Side-chain replacements in a nanobody modelled against a carrier domain

The target was a carrier domain-containing protein from Actinomycetes.

Target sequence: MTDVGVPGRGELARIIREAVSDVLGTDPEEIEETTDLRAEFRIDSLELMDIGARLETALRVALPVSDLTEAVTVGEAIDLVLSRLERPA

Starting nanobody, numbered sequentially along the chain: QVQLVESGGGLVQAGGSLRLSCAASGITIGSYSMGWYRQAPGKERELVAGITRYRGSTYYADSVKGRFTISRDNAKNTVYLQMNSLKPEDTAVYYCAALSNVSGRVDYWGQGTQVTVSS

Nothing was measured in the laboratory; all structures and all effects on binding were computed.

Trial 1. R55S, in CDR2, was expected to enhance affinity. The arginine had lain against target D22 and V23, with a hydrogen bond to the D22 backbone. Serine gave up these contacts and hydrogen-bonded to target D50, a carboxylate that its short hydroxyl side chain was apparently well placed to reach. The variant became the parent sequence.

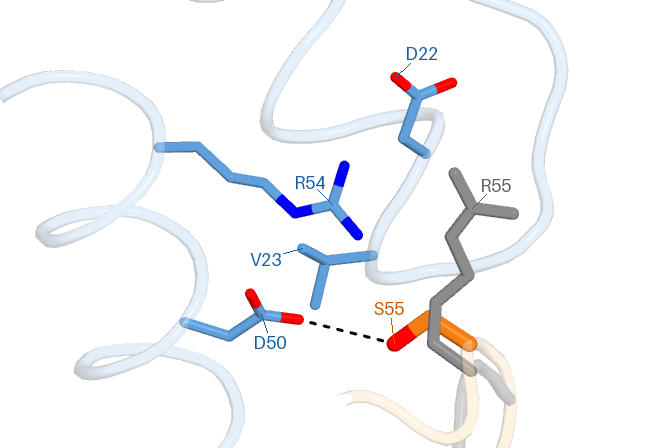
R55S with target D22, V23, D50 and R54; in the close-ups, old side chains are gray, new ones orange and target residues blue. In every panel, a dashed line is a polar contact in that particular model; a bond that most other predictions lack is treated as absent in the text.

Trial 2. With G50I, in CDR2, predicted affinity fell sharply. The glycine had only grazed target L46, and the variant could not be placed reliably on the target. A branched side chain may have filled space that L46 needed. The parent sequence was kept.

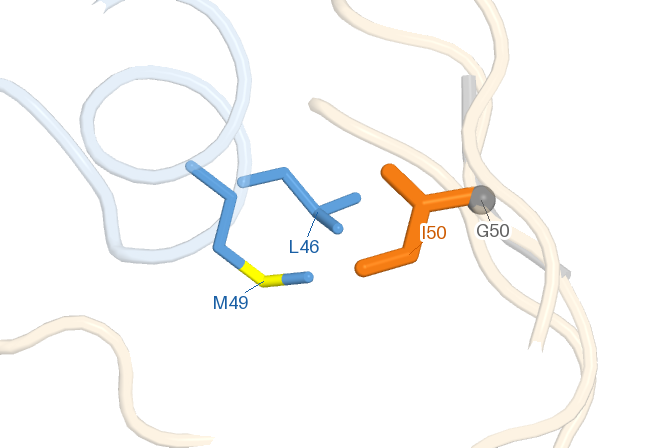
G50I, overlaid on the parent pose, with target L46 and M49.

Trial 3. S55E weakened the modelled interaction and was dropped. Glutamate lost the hydrogen bond to target D50 and found no lasting partner. The nanobody shifted, and its S57 lost a hydrogen bond to target R54. Repulsion from the target's acidic D22 and D50 was a plausible cause.

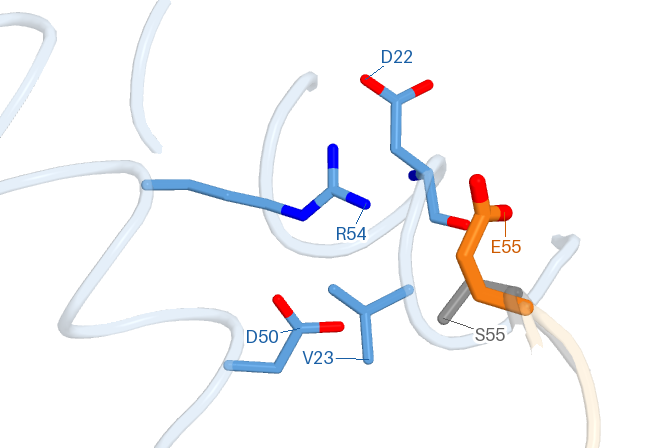
S55E with target D22, V23, D50 and R54.

Trial 4. G50N+R53S+S55D, all in CDR2, was far inferior by the score and was discarded. No dependable binding arrangement emerged. Binder R53 had formed a salt bridge with target E47 and hydrogen bonds to the backbone of F41 and R42, which serine was probably too short to reach. The variant also added bulk near target L46 and negative charge near D50, so no single replacement could be blamed.

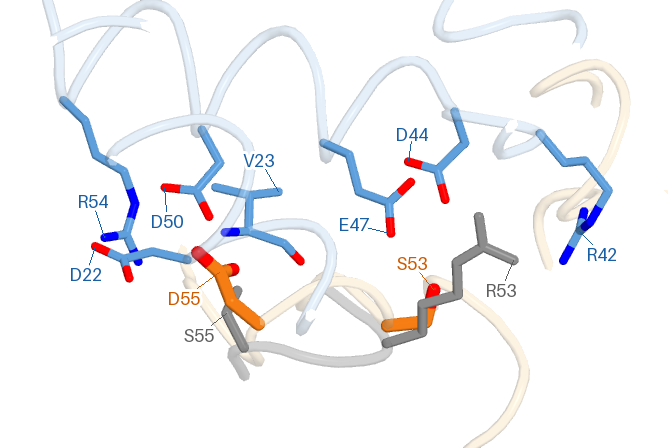
R53S and S55D, overlaid on the parent pose, with target residues including R42, E47 and D50.

Trial 5. I51V+L99G+S100D was expected to reduce affinity greatly, and the parent sequence stood. Binder I51, in CDR2, had only brushed target L46, whereas L99, in CDR3, had rested against it; S100 had lain at the edge of target D44. The variant's position on the target was uncertain. Loss of hydrophobic cover for L46 and a new carboxylate near D44 could each have contributed.

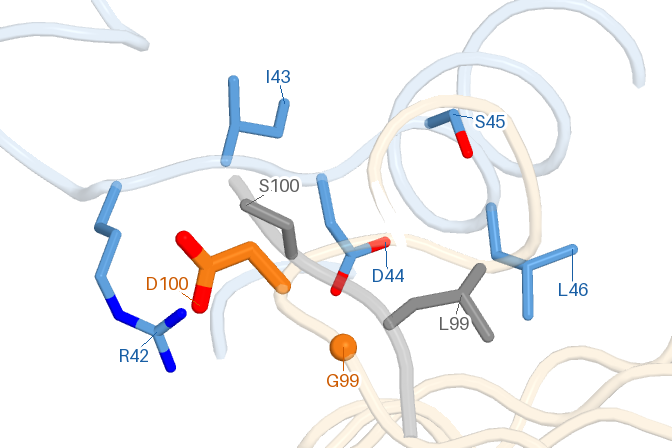
L99G and S100D, overlaid on the parent pose, with target residues including D44, S45 and L46.

Trial 6. The modelled interaction became much weaker with Y54P, which was rejected. The CDR2 tyrosine had leaned on target L24, and with proline no credible complex was found. Proline offers less surface and restricts the backbone, so it may have both sacrificed that contact and distorted the loop.

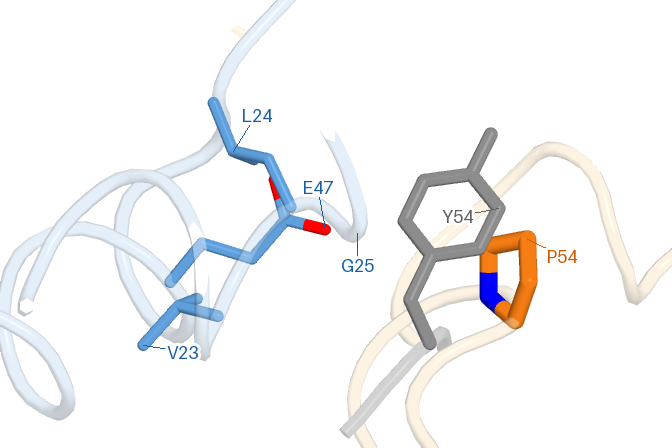
Y54P with target V23, L24, G25 and E47.

Trial 7. S100T left predicted affinity essentially unchanged and was not adopted. Like serine, threonine made only marginal contact with target D44. It retained the hydroxyl, and its extra methyl group seemed to gain nothing.

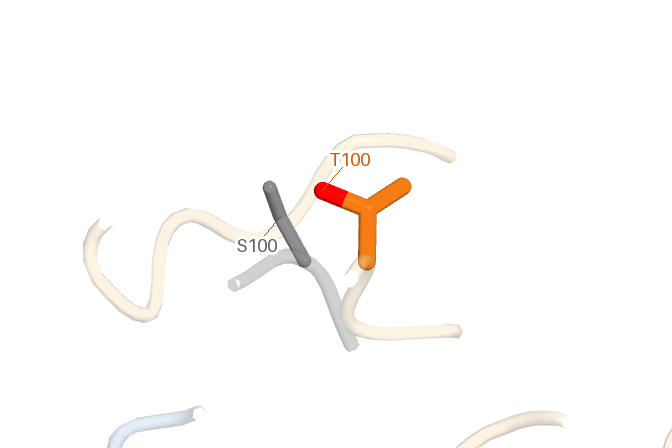
S100T, with no target residue close enough to be drawn.

Trial 8. R53H brought a large fall in predicted affinity and was set aside. Arginine had engaged target E47 and the F41 and R42 backbone, despite lying near the positive side chain of R42. The histidine variant had no well-defined placement. Shorter and mostly uncharged, histidine probably could not reproduce this polar network.

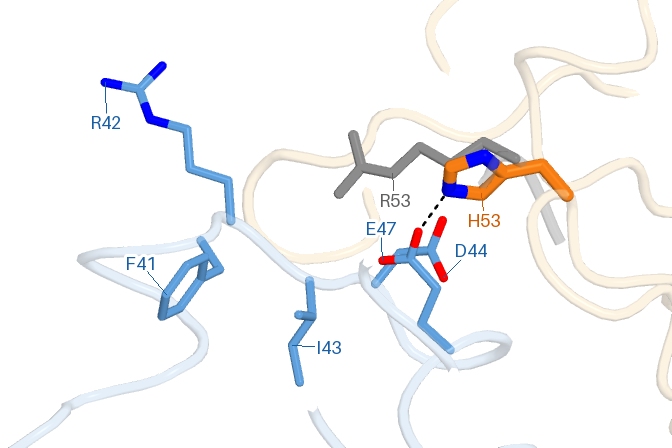
R53H with target F41, R42, I43, D44 and E47.

Trial 9. N101L, in CDR3, was far inferior by the score and was not retained. Asparagine had rested against target R42, but the leucine variant could not be positioned with any certainty. Leucine is similar in size, so the loss of a polar amide near charged residues, or a change in loop shape, may have been responsible.

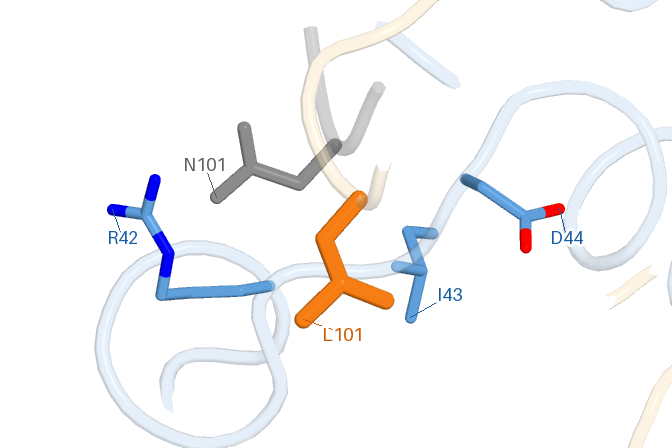
N101L with target R42, I43 and D44.

Trial 10. Predicted affinity dropped steeply with S55G, and serine was kept. Glycine removed the hydroxyl that had bonded to target D50, and no reliable complex remained. Since the starting arginine had managed without that bond, added loop flexibility or the absence of any side chain may have mattered as well.

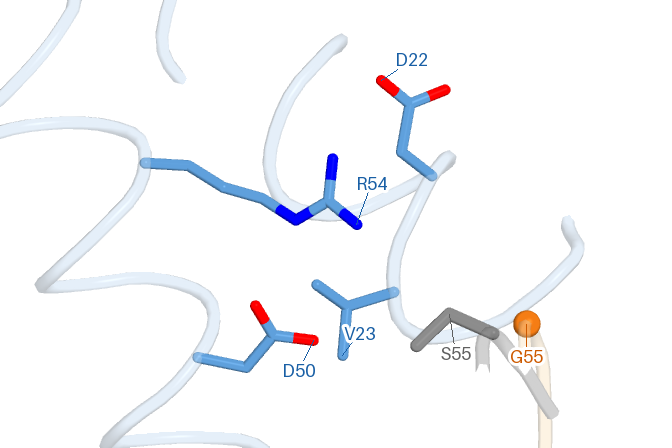
S55G with target D22, V23, D50 and R54.

Trial 11. S55R+S57H+L99R made the modelled interaction much weaker and was discarded. The variant found no settled position. It had lost the CDR2 serines that bonded to target D50 and, in the case of S57, to target R54, and it had exchanged the leucine beside target L46 for a charged residue. Arginine at 55 had been tolerated at the start, which cast suspicion on the other two replacements without separating them.

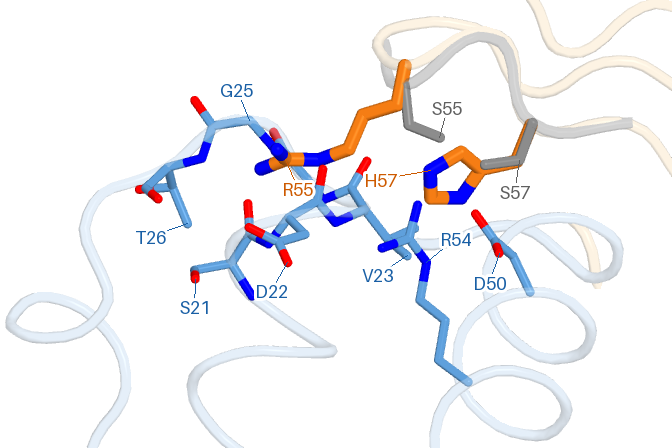
S55R and S57H, overlaid on the parent pose, with target residues including D22, V23, D50 and R54.

Trial 12. S57E was expected to reduce affinity severely, so the parent sequence remained. Serine had hydrogen-bonded to both D50 and R54 of the target, whereas the glutamate variant lacked a trustworthy placement. A hydroxyl can both donate and accept hydrogen bonds. Glutamate might pair with the arginine, but its length and its repulsion of D50 probably outweighed that.

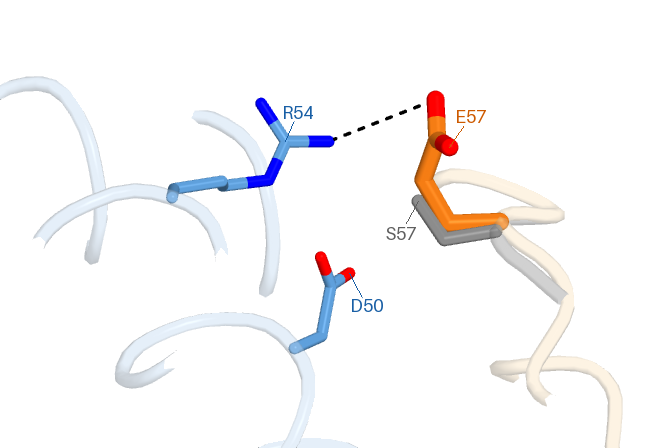
S57E with target D50 and R54.

Trial 13. With Y54R, predicted affinity rose. Arginine preserved the contact with target L24 and added a salt bridge to E47 and hydrogen bonds to the F41 and R42 backbone. Binder R53 no longer lay snugly against E47 but gained a salt bridge to target D44, and binder S55 settled against target V23. Arginine's hydrocarbon stem and positive tip apparently suited a site where a leucine adjoined an acidic patch. This variant became the parent sequence.

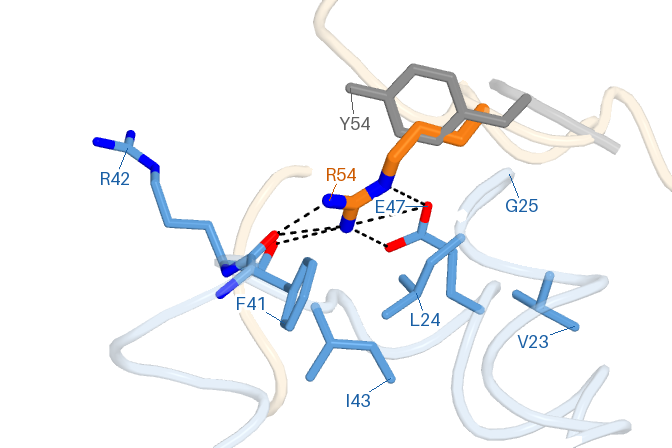
Y54R with target residues including L24, F41, R42 and E47.

Trial 14. S55V+L99I+D107N strengthened the modelled interaction and was carried forward as the parent sequence. Binder S55 had by then been touching target V23 and sharing a backbone hydrogen bond with it; valine kept only the nonpolar contact. I99 lay against target L46 as leucine had, and neither residue at 107, in CDR3, contacted the target consistently. Binder R54 lost its bond to the target R42 backbone. A better hydrophobic fit or the removal of a negative charge may have helped, but the contributions could not be separated.

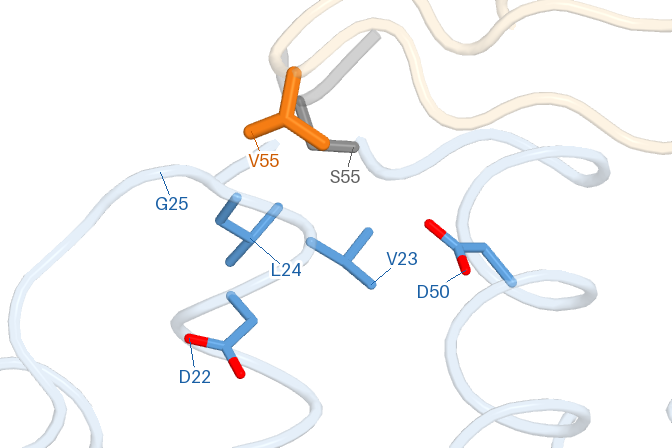
S55V with target D22, V23, L24, G25 and D50.

Trial 15. S103E, in CDR3, was inferior by the score and was dropped. Serine had lightly touched target S45, and glutamate made no persistent contact. So small a contact change explained little, although an added negative charge may have been unwelcome near this acidic surface.

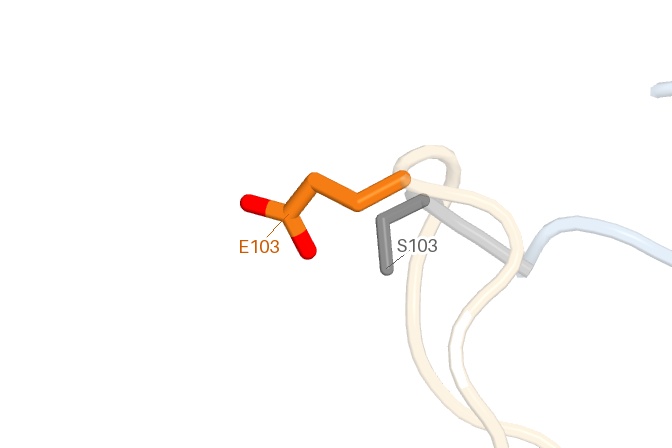
S103E, with no target residue close enough to be drawn.

Trial 16. G104E lowered predicted affinity, leaving the parent sequence in place. The CDR3 glycine had just reached target S45, whereas glutamate had no steady partner. A new contact between framework L47 and target M49 did not compensate. The cost may have come from the charge or from the loss of glycine's backbone freedom.

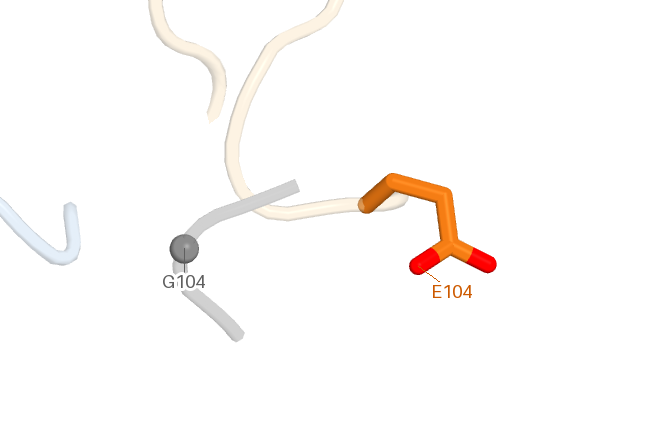
G104E, with the parent overlaid on the new pose and no target residue close enough to be drawn.

Trial 17. I29V+V102L+G104E was expected to reduce affinity and was not kept. Position 29, in CDR1, had no stable target contact before or after. In CDR3, L102 lost valine's contact with target R38, and E104 came to rest on target S45. Binder N101 traded its backbone hydrogen bond with S45 for contact with target R42. The loop appeared to have rearranged, but G104E had been unfavorable alone, so the effects of the other replacements remained unclear.

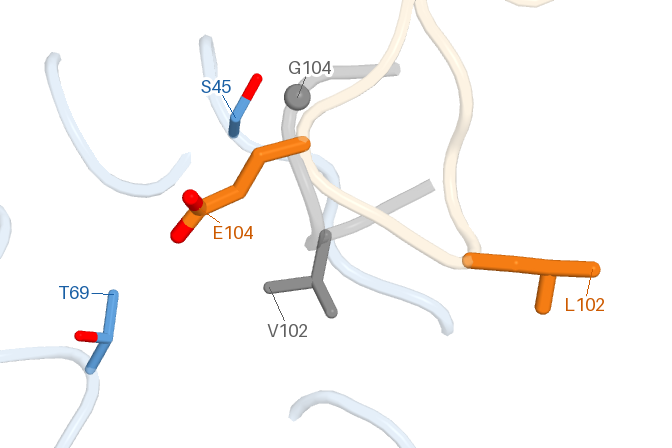
V102L and G104E, with the parent overlaid on the new pose, and target S45 and T69.

Trial 18. The modelled interaction weakened with S100V, and serine stayed. Serine had skimmed target R42 and D44, while valine skimmed only D44. Binder L47 and I99 gained contacts with target M49 and D44, respectively, to no net benefit. Because the similarly shaped threonine had been neutral in an earlier parent sequence, a hydroxyl seemed preferable in these polar surroundings.

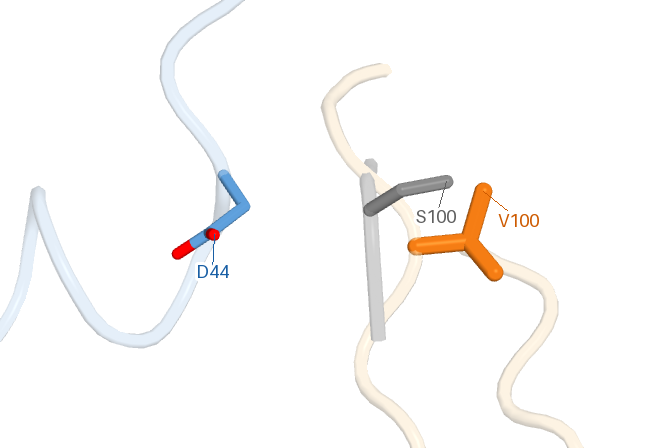
S100V with target D44.

Trial 19. N101P was far inferior by the score and was rejected. The backbone hydrogen bond to target S45 disappeared, and proline made only faint contact with target R42. Binder V102 lost its contact with target R38, and S57 its bond to target R54. Binder L47, R54 and Y59 gained contacts with target M49, the R42 backbone and A53, respectively, but these did not make up the difference. Proline, which is rigid and lacks a backbone NH, probably reshaped CDR3.

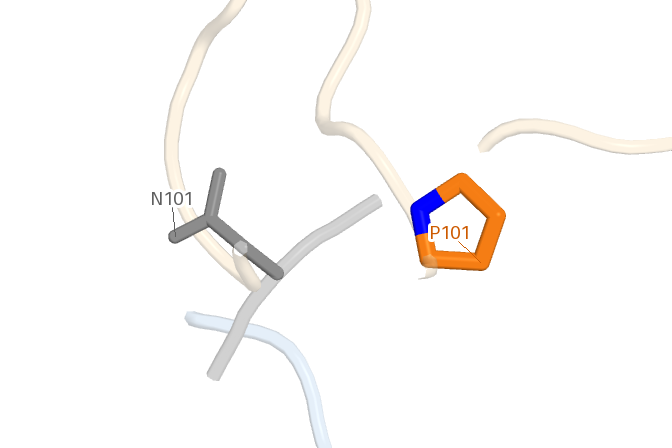
N101P, with the parent overlaid on the new pose and no target residue close enough to be drawn.

The best design was that of trial 14, which differed from the start by Y54R+R55V+L99I+D107N. It was far superior to the starting nanobody by the score, although its interface was predicted with only moderate confidence.

Final sequence: QVQLVESGGGLVQAGGSLRLSCAASGITIGSYSMGWYRQAPGKERELVAGITRRVGSTYYADSVKGRFTISRDNAKNTVYLQMNSLKPEDTAVYYCAAISNVSGRVNYWGQGTQVTVSS

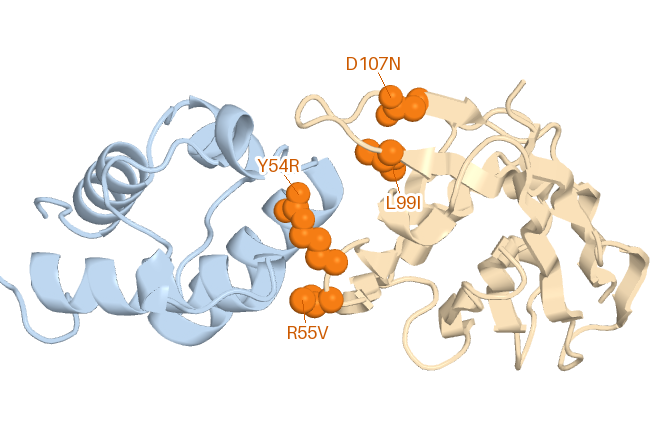
The final complex, with the target pale blue, the binder pale orange and the side chains that differ from the start as orange spheres.

For this target, the predictions favored a CDR2 rich in hydrogen-bond donors beside compact hydrophobic contacts. Arginines at binder positions 53 and 54 served target D44, E47 and the backbone of F41 and R42, with the one at 54 also covering L24. Serine or valine suited position 55 near target V23, and serine at 57 bridged target D50 and R54. Target L46 was enclosed by binder S33, T52 and a leucine or isoleucine at 99, with glycine preferred to isoleucine at nearby position 50. Binder S33 also hydrogen-bonded to target D44, and Y59 lay against target M49. In CDR3, the preferred residues were a small hydroxyl side chain at 100, asparagine at 101 with its backbone bonded to target S45, and valine at 102 against target R38.

The predictions disfavored glutamate at binder positions 55, 57, 103 and 104, consistent with the target's acidic surface. They also argued against proline at 54 or 101, histidine at 53, glycine at 55, valine at 100 and leucine at 101.